Engineer: The target is the medium/long-chain acyl-CoA thioesterase YigI from Planococcaceae.

Target sequence: MTTMKSVQQRFEESPFWQTLGLEYIHAEDGIAEIAFDYKKELNNVVGTMHGGVFMSALDTVMGIATHTLGFKDVITIQLETRFLKPVTHGRVKGLARIISQTRSTTIVEGRLYDEEDELVGFATGTFKGSN

Starting minibinder: QTALELIEELLAEAGDNEELIAALRRYRARYLETIAQGHEGPVYRSPNGGKGLTEEKLKAFLRRMFKFDQESRRQQ

The two are predicted to dock like this:
Amino acid sequence: MTTMKSVQQRFEESPFWQTLGLEYIHAEDGIAEIAFDYKKELNNVVGTMHGGVFMSALDTVMGIATHTLGFKDVITIQLETRFLKPVTHGRVKGLARIISQTRSTTIVEGRLYDEEDELVGFATGTFKGSN
Amino acid sequence: QTALELIEELLAEAGDNEELIAALRRYRARYLETIAQGHEGPVYRSPNGGKGLTEEKLKAFLRRMFKFDQESRRQQ
Repeated sequence: MTTMKSVQQRFEESPFWQTLGLEYIHAEDGIAEIAFDYKKELNNVVGTMHGGVFMSALDTVMGIATHTLGFKDVITIQLETRFLKPVTHGRVKGLARIISQTRSTTIVEGRLYDEEDELVGFATGTFKGSN
Repeated sequence: QTALELIEELLAEAGDNEELIAALRRYRARYLETIAQGHEGPVYRSPNGGKGLTEEKLKAFLRRMFKFDQESRRQQ
């Protein structure tokens, strides 16, 4: 009997996932969704959600979307993020969709929405899958 | 509103977006297959495994997926 963990389990057991308080919602066919709650402990110096949290959530959900192609491992090659609106409360939802793929390279887009379902962040990225 | 009713509404609003239409049809088929099994609890199970989705979680996901797709088209 193998002891291989599912993609969801691998992410949920990660200390980084747990530290951010991420929640796995769904992933299928090049689409993925996660969610998390705003934490004031993760604020930048001006009192809003740190840009690093935007980037971390987007990287995570975009990586999960890439995993739906069946790769065992996925690593980030490039991520470009646009910070569109500050976040200061509530639940944040992240979605990702694969834009295009070659054999091992996948181009992905991701978006973050705040409690009011307004777009607060956007990213594109390049992810490399391996088996 | 059931997830099926929502999917039908979203299909009616998808226009000529073939990839979105195909995705919505896959969600519809898997939803119908799942509820036909009569299981208590989730109304949708992904072929990738996992806990499945309740009616309300599936509806929320479908609305966000649809919105995401519409925004992606406008920004490209």

Analyst: Every structure and binding outcome here is a computer prediction, not a measurement.

Engineer: The first trial is p.Asn48Phe, where the binder's loop asparagine hydrogen-bonds to the backbone of target Ala27. What happens?

Analyst: The mutation is predicted to boost binding and enters the baseline. Phe48 nestles against target Val7, Ala27, His67 and Thr68. Covering this partly nonpolar patch with a ring probably outweighs the lost hydrogen bond.

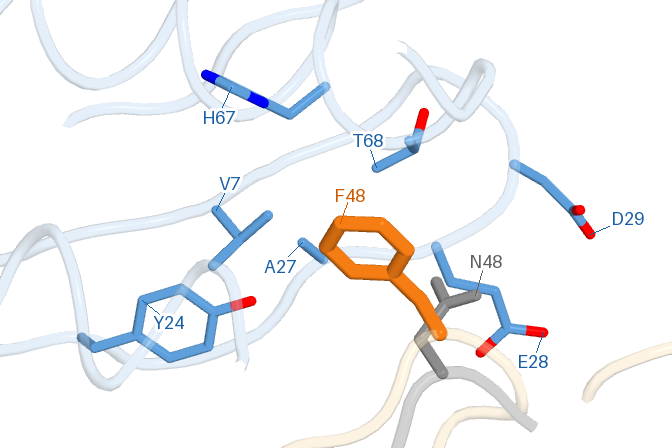
Binder p.Asn48Phe, old side chain gray and new orange, with target residues including Val7, Ala27, His67 and Thr68 in blue. Throughout, dashed lines are the polar contacts of just the one model drawn; the text follows the consensus of the predictions, so the two can differ.

Engineer: In the binder's third helix, Glu71 forms a salt bridge with target Arg111 and hydrogen-bonds to Tyr113. What about p.Glu71Asp?

Analyst: It is expected to help, and it carries forward. Asp71 keeps the hydrogen bond and rests against Arg111 without the salt bridge. The shorter side chain may fit better, though the contacts don't clearly explain the gain.

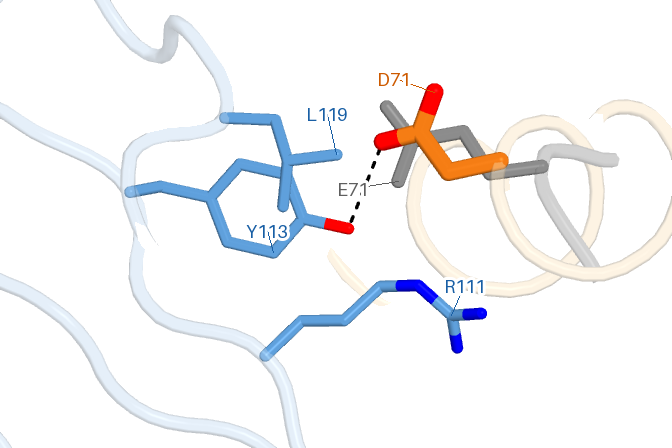
Binder p.Glu71Asp with target Arg111, Tyr113 and Leu119.

Engineer: On the same helix, Lys67 leans on target Tyr113. How does p.Lys67Arg fare?

Analyst: It is predicted to diminish binding sharply, leaving no reliable placement for the binder. The charge is unchanged, so arginine's broader tip may be hard to accommodate.

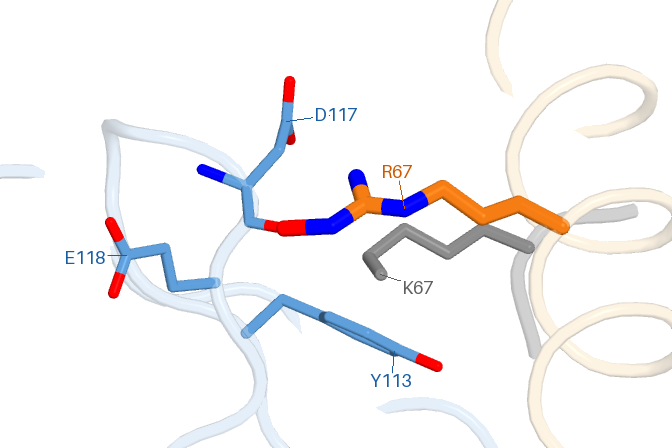
Binder p.Lys67Arg with target Tyr113, Asp117 and Glu118.

Engineer: And p.Lys57Arg, at a third-helix position with no lasting target contact?

Analyst: Predicted binding stays about level, so the baseline keeps lysine. Arg57 forms a salt bridge with target Glu23 but also approaches target Arg91, and attraction and repulsion may cancel.

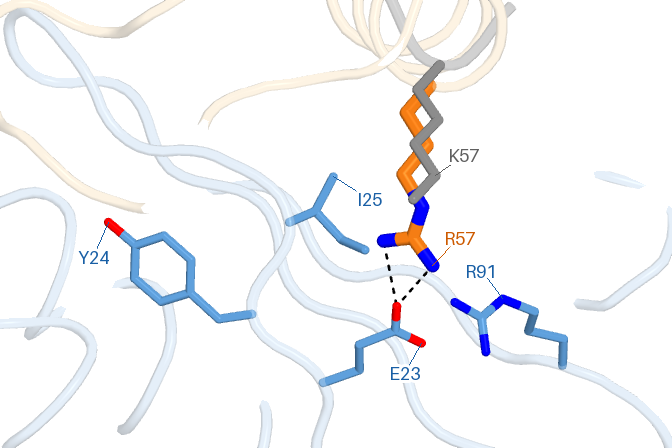
Binder p.Lys57Arg with target Glu23 and Arg91.

Engineer: Nearby, binder Ala60 also lacks a steady partner. What does p.Ala60Glu do?

Analyst: Little change is expected, and it isn't kept. Binder Lys57 gains a salt bridge with target Glu23, but Glu60 itself stays unengaged, which probably explains the tolerance.

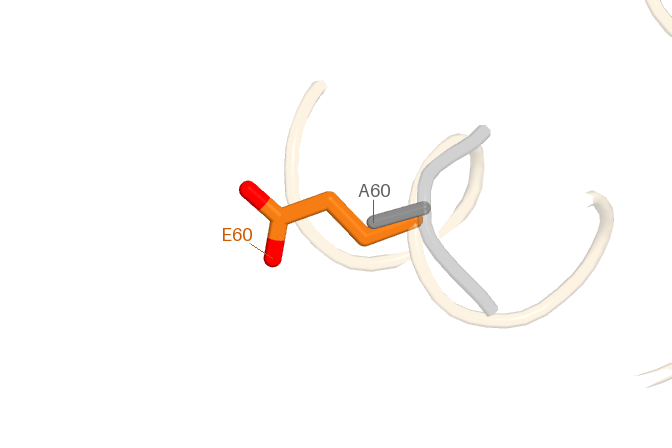
Binder p.Ala60Glu, with no target residue near enough to draw.

Engineer: This trial combines p.Gly49Asp, in the binder's loop, with p.Lys57Arg. Neither old residue consistently touches the target. What follows?

Analyst: Together they are expected to hurt badly. The binder shifts, with Asp49 against target Gln8 and Arg57 engaging target Ala27 and Glu28, while its second helix loses several earlier contacts. The arginine alone was neutral, so the aspartate or the combination could be responsible.

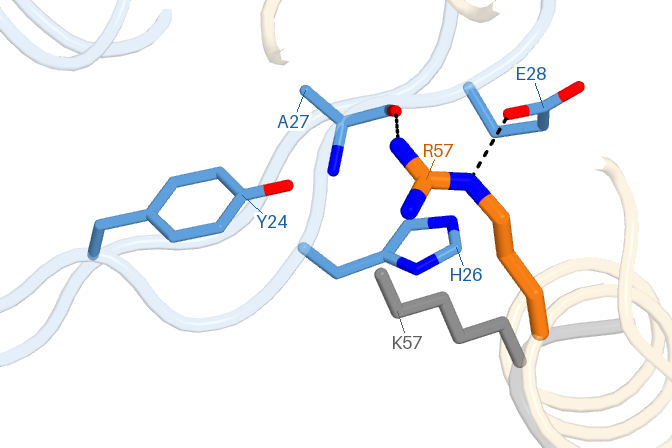
An overlay of binder p.Lys57Arg with target Tyr24, His26, Ala27 and Glu28.

Engineer: Ser72, in the binder's third helix, hydrogen-bonds to target Arg97 and Glu109. What of p.Ser72Glu?

Analyst: This is predicted to diminish binding greatly, and no dependable bound arrangement emerges. A longer, negative side chain plausibly crowds the site and repels Glu109.

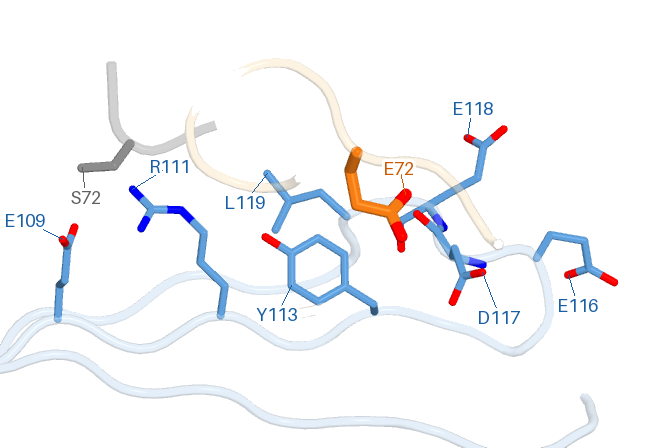
An overlay of binder p.Ser72Glu with target Glu109, Arg111 and Tyr113.

Engineer: What about p.Thr34Val, in the binder's second helix, with p.Gly49Asp? Neither old residue has a stable target contact.

Analyst: The pair is predicted to boost binding, and both join the baseline. Asp49 hydrogen-bonds to target Tyr24, binder Lys51 settles against target Tyr24 and Ile25, and binder Phe48 reaches target Glu28. Val34 makes no steady contact. The wider footprint may explain the gain, but neither mutation is tested alone, and Asp49 fared very differently alongside Arg57.

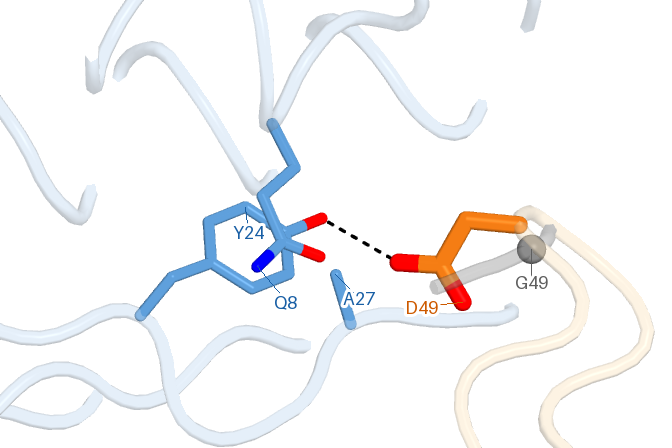
Binder p.Gly49Asp with target Gln8, Tyr24 and Ala27.

Engineer: Next come p.Arg26Pro and p.Lys51Glu. The binder's second-helix Arg26 pairs with target Asp29, and its second-strand Lys51 lies against target Tyr24 and Ile25. What is the result?

Analyst: They are expected to hurt severely, with the binder's position left uncertain. Proline could disrupt the helix, and the charge reversal could unsettle the strand's contacts. Their effects can't be separated.

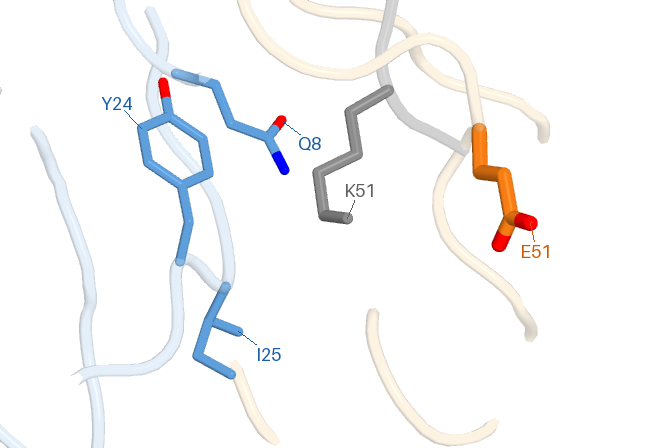
An overlay of binder p.Lys51Glu with target Gln8, Tyr24 and Ile25.

Engineer: Tyr44, on the binder's first strand, touches target His26 and Glu28 and hydrogen-bonds to the latter. How does p.Tyr44Phe compare?

Analyst: Removing just that hydroxyl is predicted to diminish binding steeply. Phe44 still meets His26 but loses Glu28 altogether, suggesting that the hydrogen bond is an important anchor.

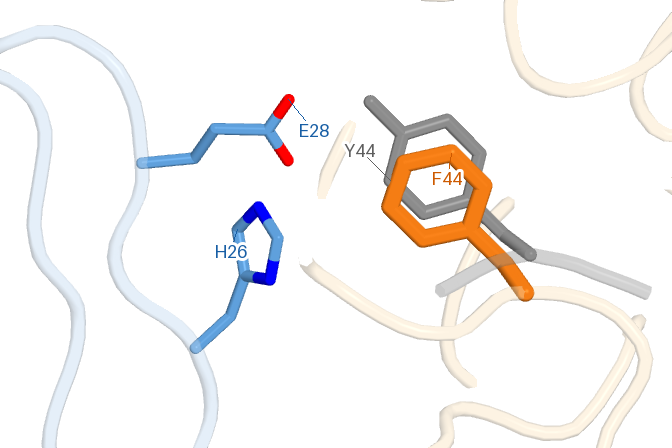
Binder p.Tyr44Phe with target His26 and Glu28.

Engineer: Now p.Ser46Thr with p.Phe61Ser. The binder's first-strand Ser46 hydrogen-bonds to the backbone of target Ala27, while its third-helix Phe61 covers target His26, Ile31 and Glu33. What happens?

Analyst: The combination is expected to hurt a great deal. Thr46 keeps the backbone bond and adds contact with target Glu28, whereas Ser61 offers only a hydrogen bond to Glu33. Losing the ring is the likelier cause, though this trial doesn't isolate it.

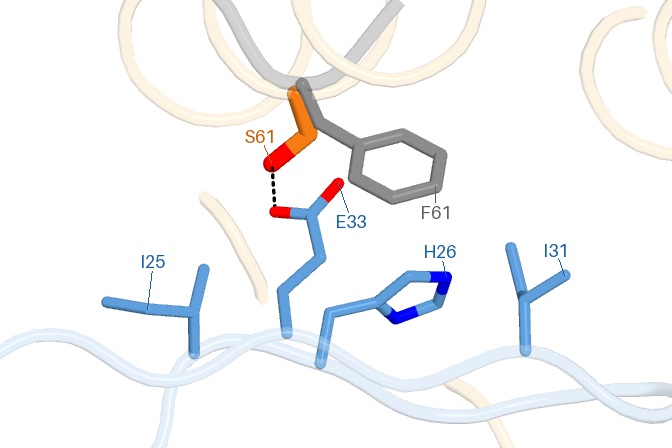
Binder p.Phe61Ser with target His26, Ile31 and Glu33.

Engineer: And p.Phe61Gln alone, replacing that same ring over target His26, Ile31 and Glu33?

Analyst: It is predicted to diminish binding drastically, and the binder can't be placed with confidence. Flexible, polar glutamine probably cannot replace a broad nonpolar face over Ile31.

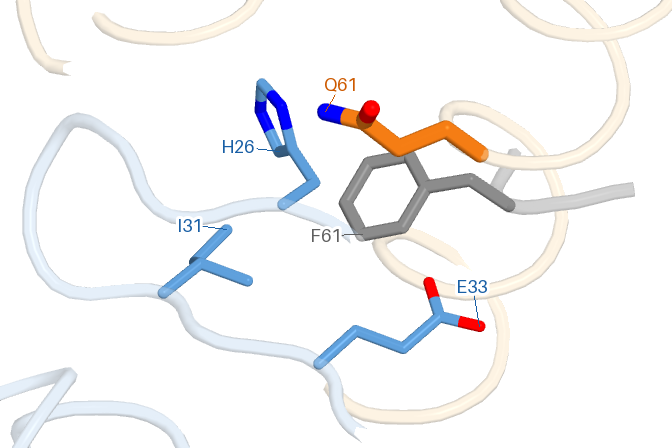
Binder p.Phe61Gln with target His26, Ile31 and Glu33.

Engineer: The binder's third-helix Phe68 spans target Leu95, Ala96, Arg97, Glu109, Gly110 and Arg111. What does p.Phe68Val do?

Analyst: Valine is expected to hurt heavily. The binder shifts, and Val68 holds no steady contact. Target Gly110 has no side chain, which likely leaves a hollow that a ring fills and valine cannot.

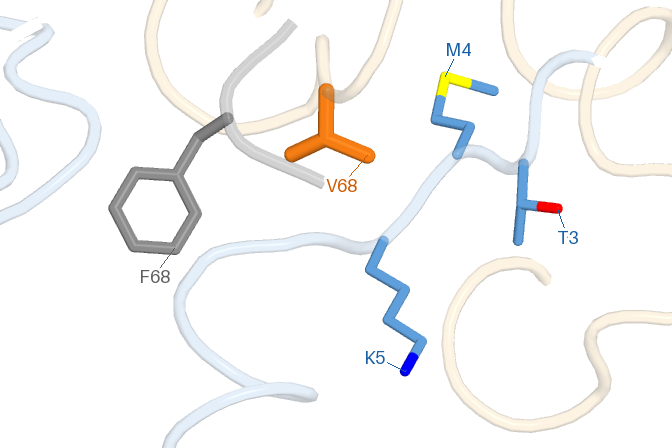
An overlay of binder p.Phe68Val with target Thr3, Met4 and Lys5.

Engineer: This trial pairs p.Phe48Leu with p.Phe61Ile. Binder Phe48 sits against target Val7, Ala27, Glu28, His67 and Thr68, and binder Phe61 against target His26, Ile31 and Glu33. How do they fare?

Analyst: Although both positions stay nonpolar, the mutations are expected to hurt substantially. Leu48 keeps most of its patch but loses target Glu28. Ile61 meets target Ile25 and His26 while leaving Ile31 and Glu33, and binder Lys51 comes away from target Tyr24 and Ile25. Flat rings may suit these surfaces better than branched chains, but the loss can't be assigned to either position.

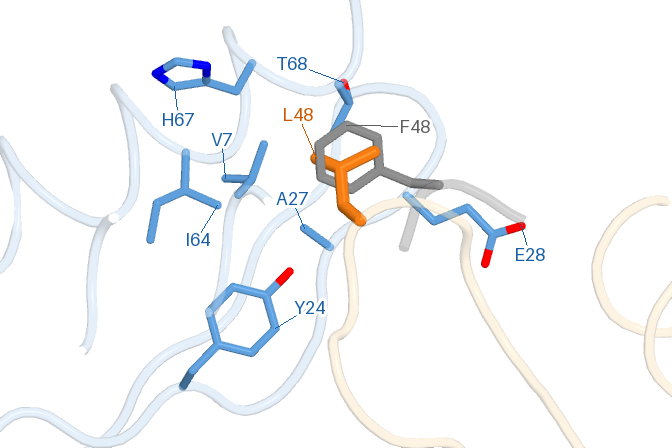
Binder p.Phe48Leu with target Val7, Ala27, Glu28, His67 and Thr68.

Engineer: How about p.Phe68Asn, where the binder's ring lies across the target strands bearing Leu95 and Gly110?

Analyst: Asparagine is predicted to diminish binding greatly, with no trustworthy arrangement of the complex. Smaller residues fare poorly here whether polar or nonpolar, so the ring's size and shape appear to matter.

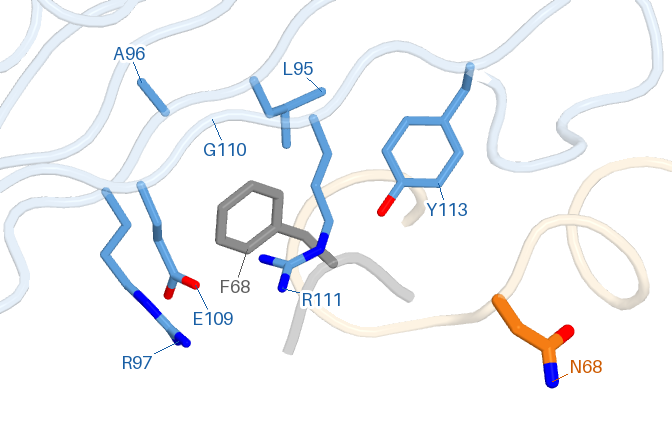
An overlay of binder p.Phe68Asn with target Leu95, Ala96, Arg97, Glu109, Gly110 and Arg111.

Engineer: Next is p.Phe48Thr with p.Asp69Gln. Binder Phe48 covers the patch around target Val7 and His67, and third-helix Asp69 forms a salt bridge with target Arg97. What comes of them?

Analyst: The two are expected to hurt. Thr48 still touches target Val7, Ala27 and Thr68 and gains a backbone hydrogen bond with Gln8, but no longer reaches Glu28 or His67. Gln69 only grazes target Ile31 and Arg97. The reduced coverage, the lost salt bridge or both could account for the decline.

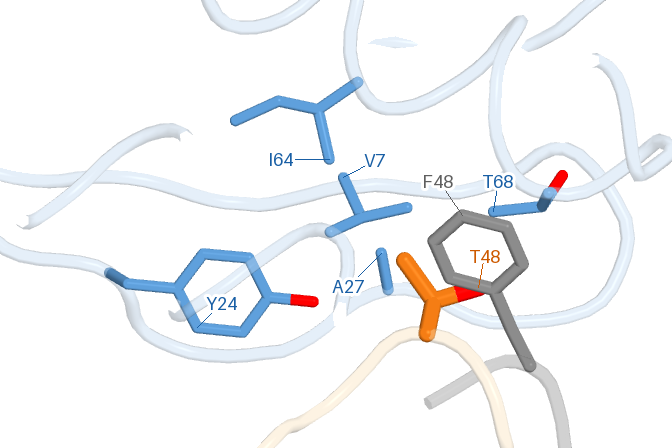
An overlay of binder p.Phe48Thr with target Val7, Ala27 and Thr68.

Engineer: In the binder's third helix, Arg64 makes a salt bridge with target Glu33 and lies along target Lys93 and Leu95. What about p.Arg64Ser?

Analyst: Predicted binding is much the same, and arginine stays in the baseline. Ser64 hydrogen-bonds to Lys93 and still touches Leu95, which may make up for the missing salt bridge.

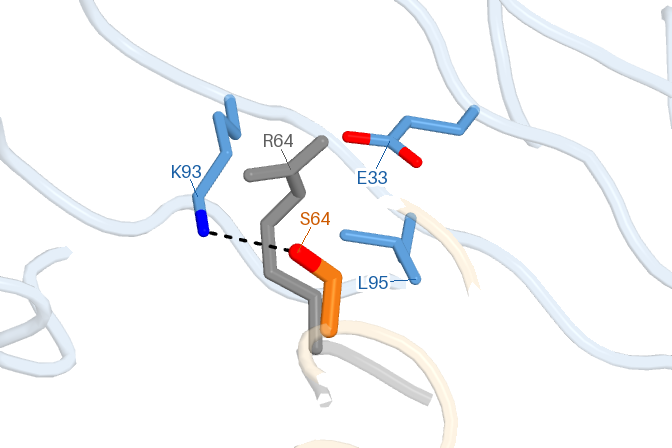
Binder p.Arg64Ser with target Glu33, Lys93 and Leu95.

Engineer: And p.Arg26Gly, where the binder's second-helix arginine forms a salt bridge with target Asp29?

Analyst: It is expected to make little difference, and it isn't adopted. Gly26 has no lasting target contact, so that salt bridge seems dispensable, perhaps because binder Arg30 also pairs with Asp29. The earlier loss with p.Arg26Pro and p.Lys51Glu therefore more likely reflects the proline, the glutamate or both.

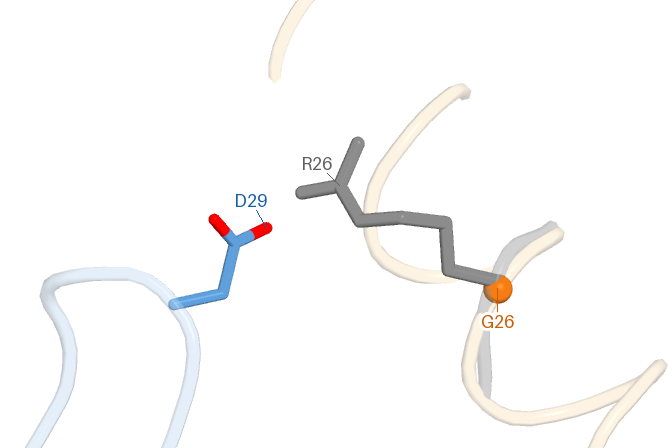
Binder p.Arg26Gly with target Asp29.

Engineer: Which design comes out best overall?

Analyst: The one carrying p.Thr34Val, p.Asn48Phe, p.Gly49Asp and p.Glu71Asp. It is predicted to bind far better than the starting minibinder, and its interface is modelled with confidence.

Final sequence: QTALELIEELLAEAGDNEELIAALRRYRARYLEVIAQGHEGPVYRSPFDGKGLTEEKLKAFLRRMFKFDQDSRRQQ

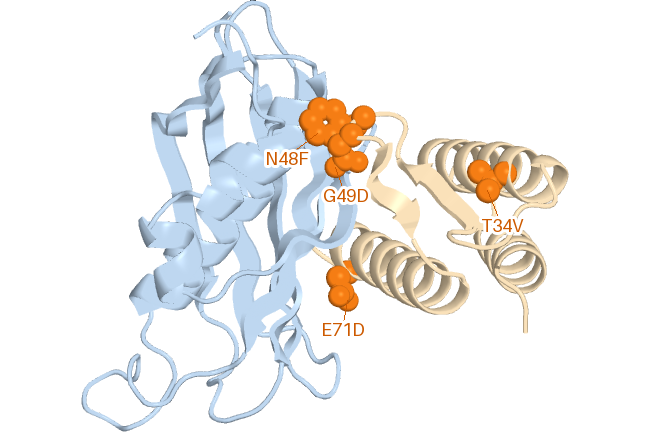
The whole final complex, target pale blue and binder pale orange, with side chains that differ from the start as orange spheres.

Engineer: So what does this target want from a binder?

Analyst: The predictions favor aromatic anchors on the binder: Phe48 on the patch around target Val7 and His67, Phe61 over target His26 and Ile31, and Phe68 across the strands bearing target Leu95 and Gly110. Binder Tyr44 appears to need its hydroxyl to hold target Glu28.

Around those rings, they favor short polar side chains, with binder Asp71 meeting target Tyr113 and binder Ser72 meeting target Arg97 and Glu109, and they prefer lysine to arginine at binder position 67. Binder Asp49 is favored together with Val34, but not in the trial with Arg57. Binder positions 26, 57, 60 and 64 each tolerate the lone mutation tried there, so gaining or losing a salt bridge need not change predicted binding.

They weigh against trading the anchoring phenylalanines for smaller residues, even nonpolar ones, placing glutamate at binder position 72, and combining a helical proline at 26 with a charge reversal at 51.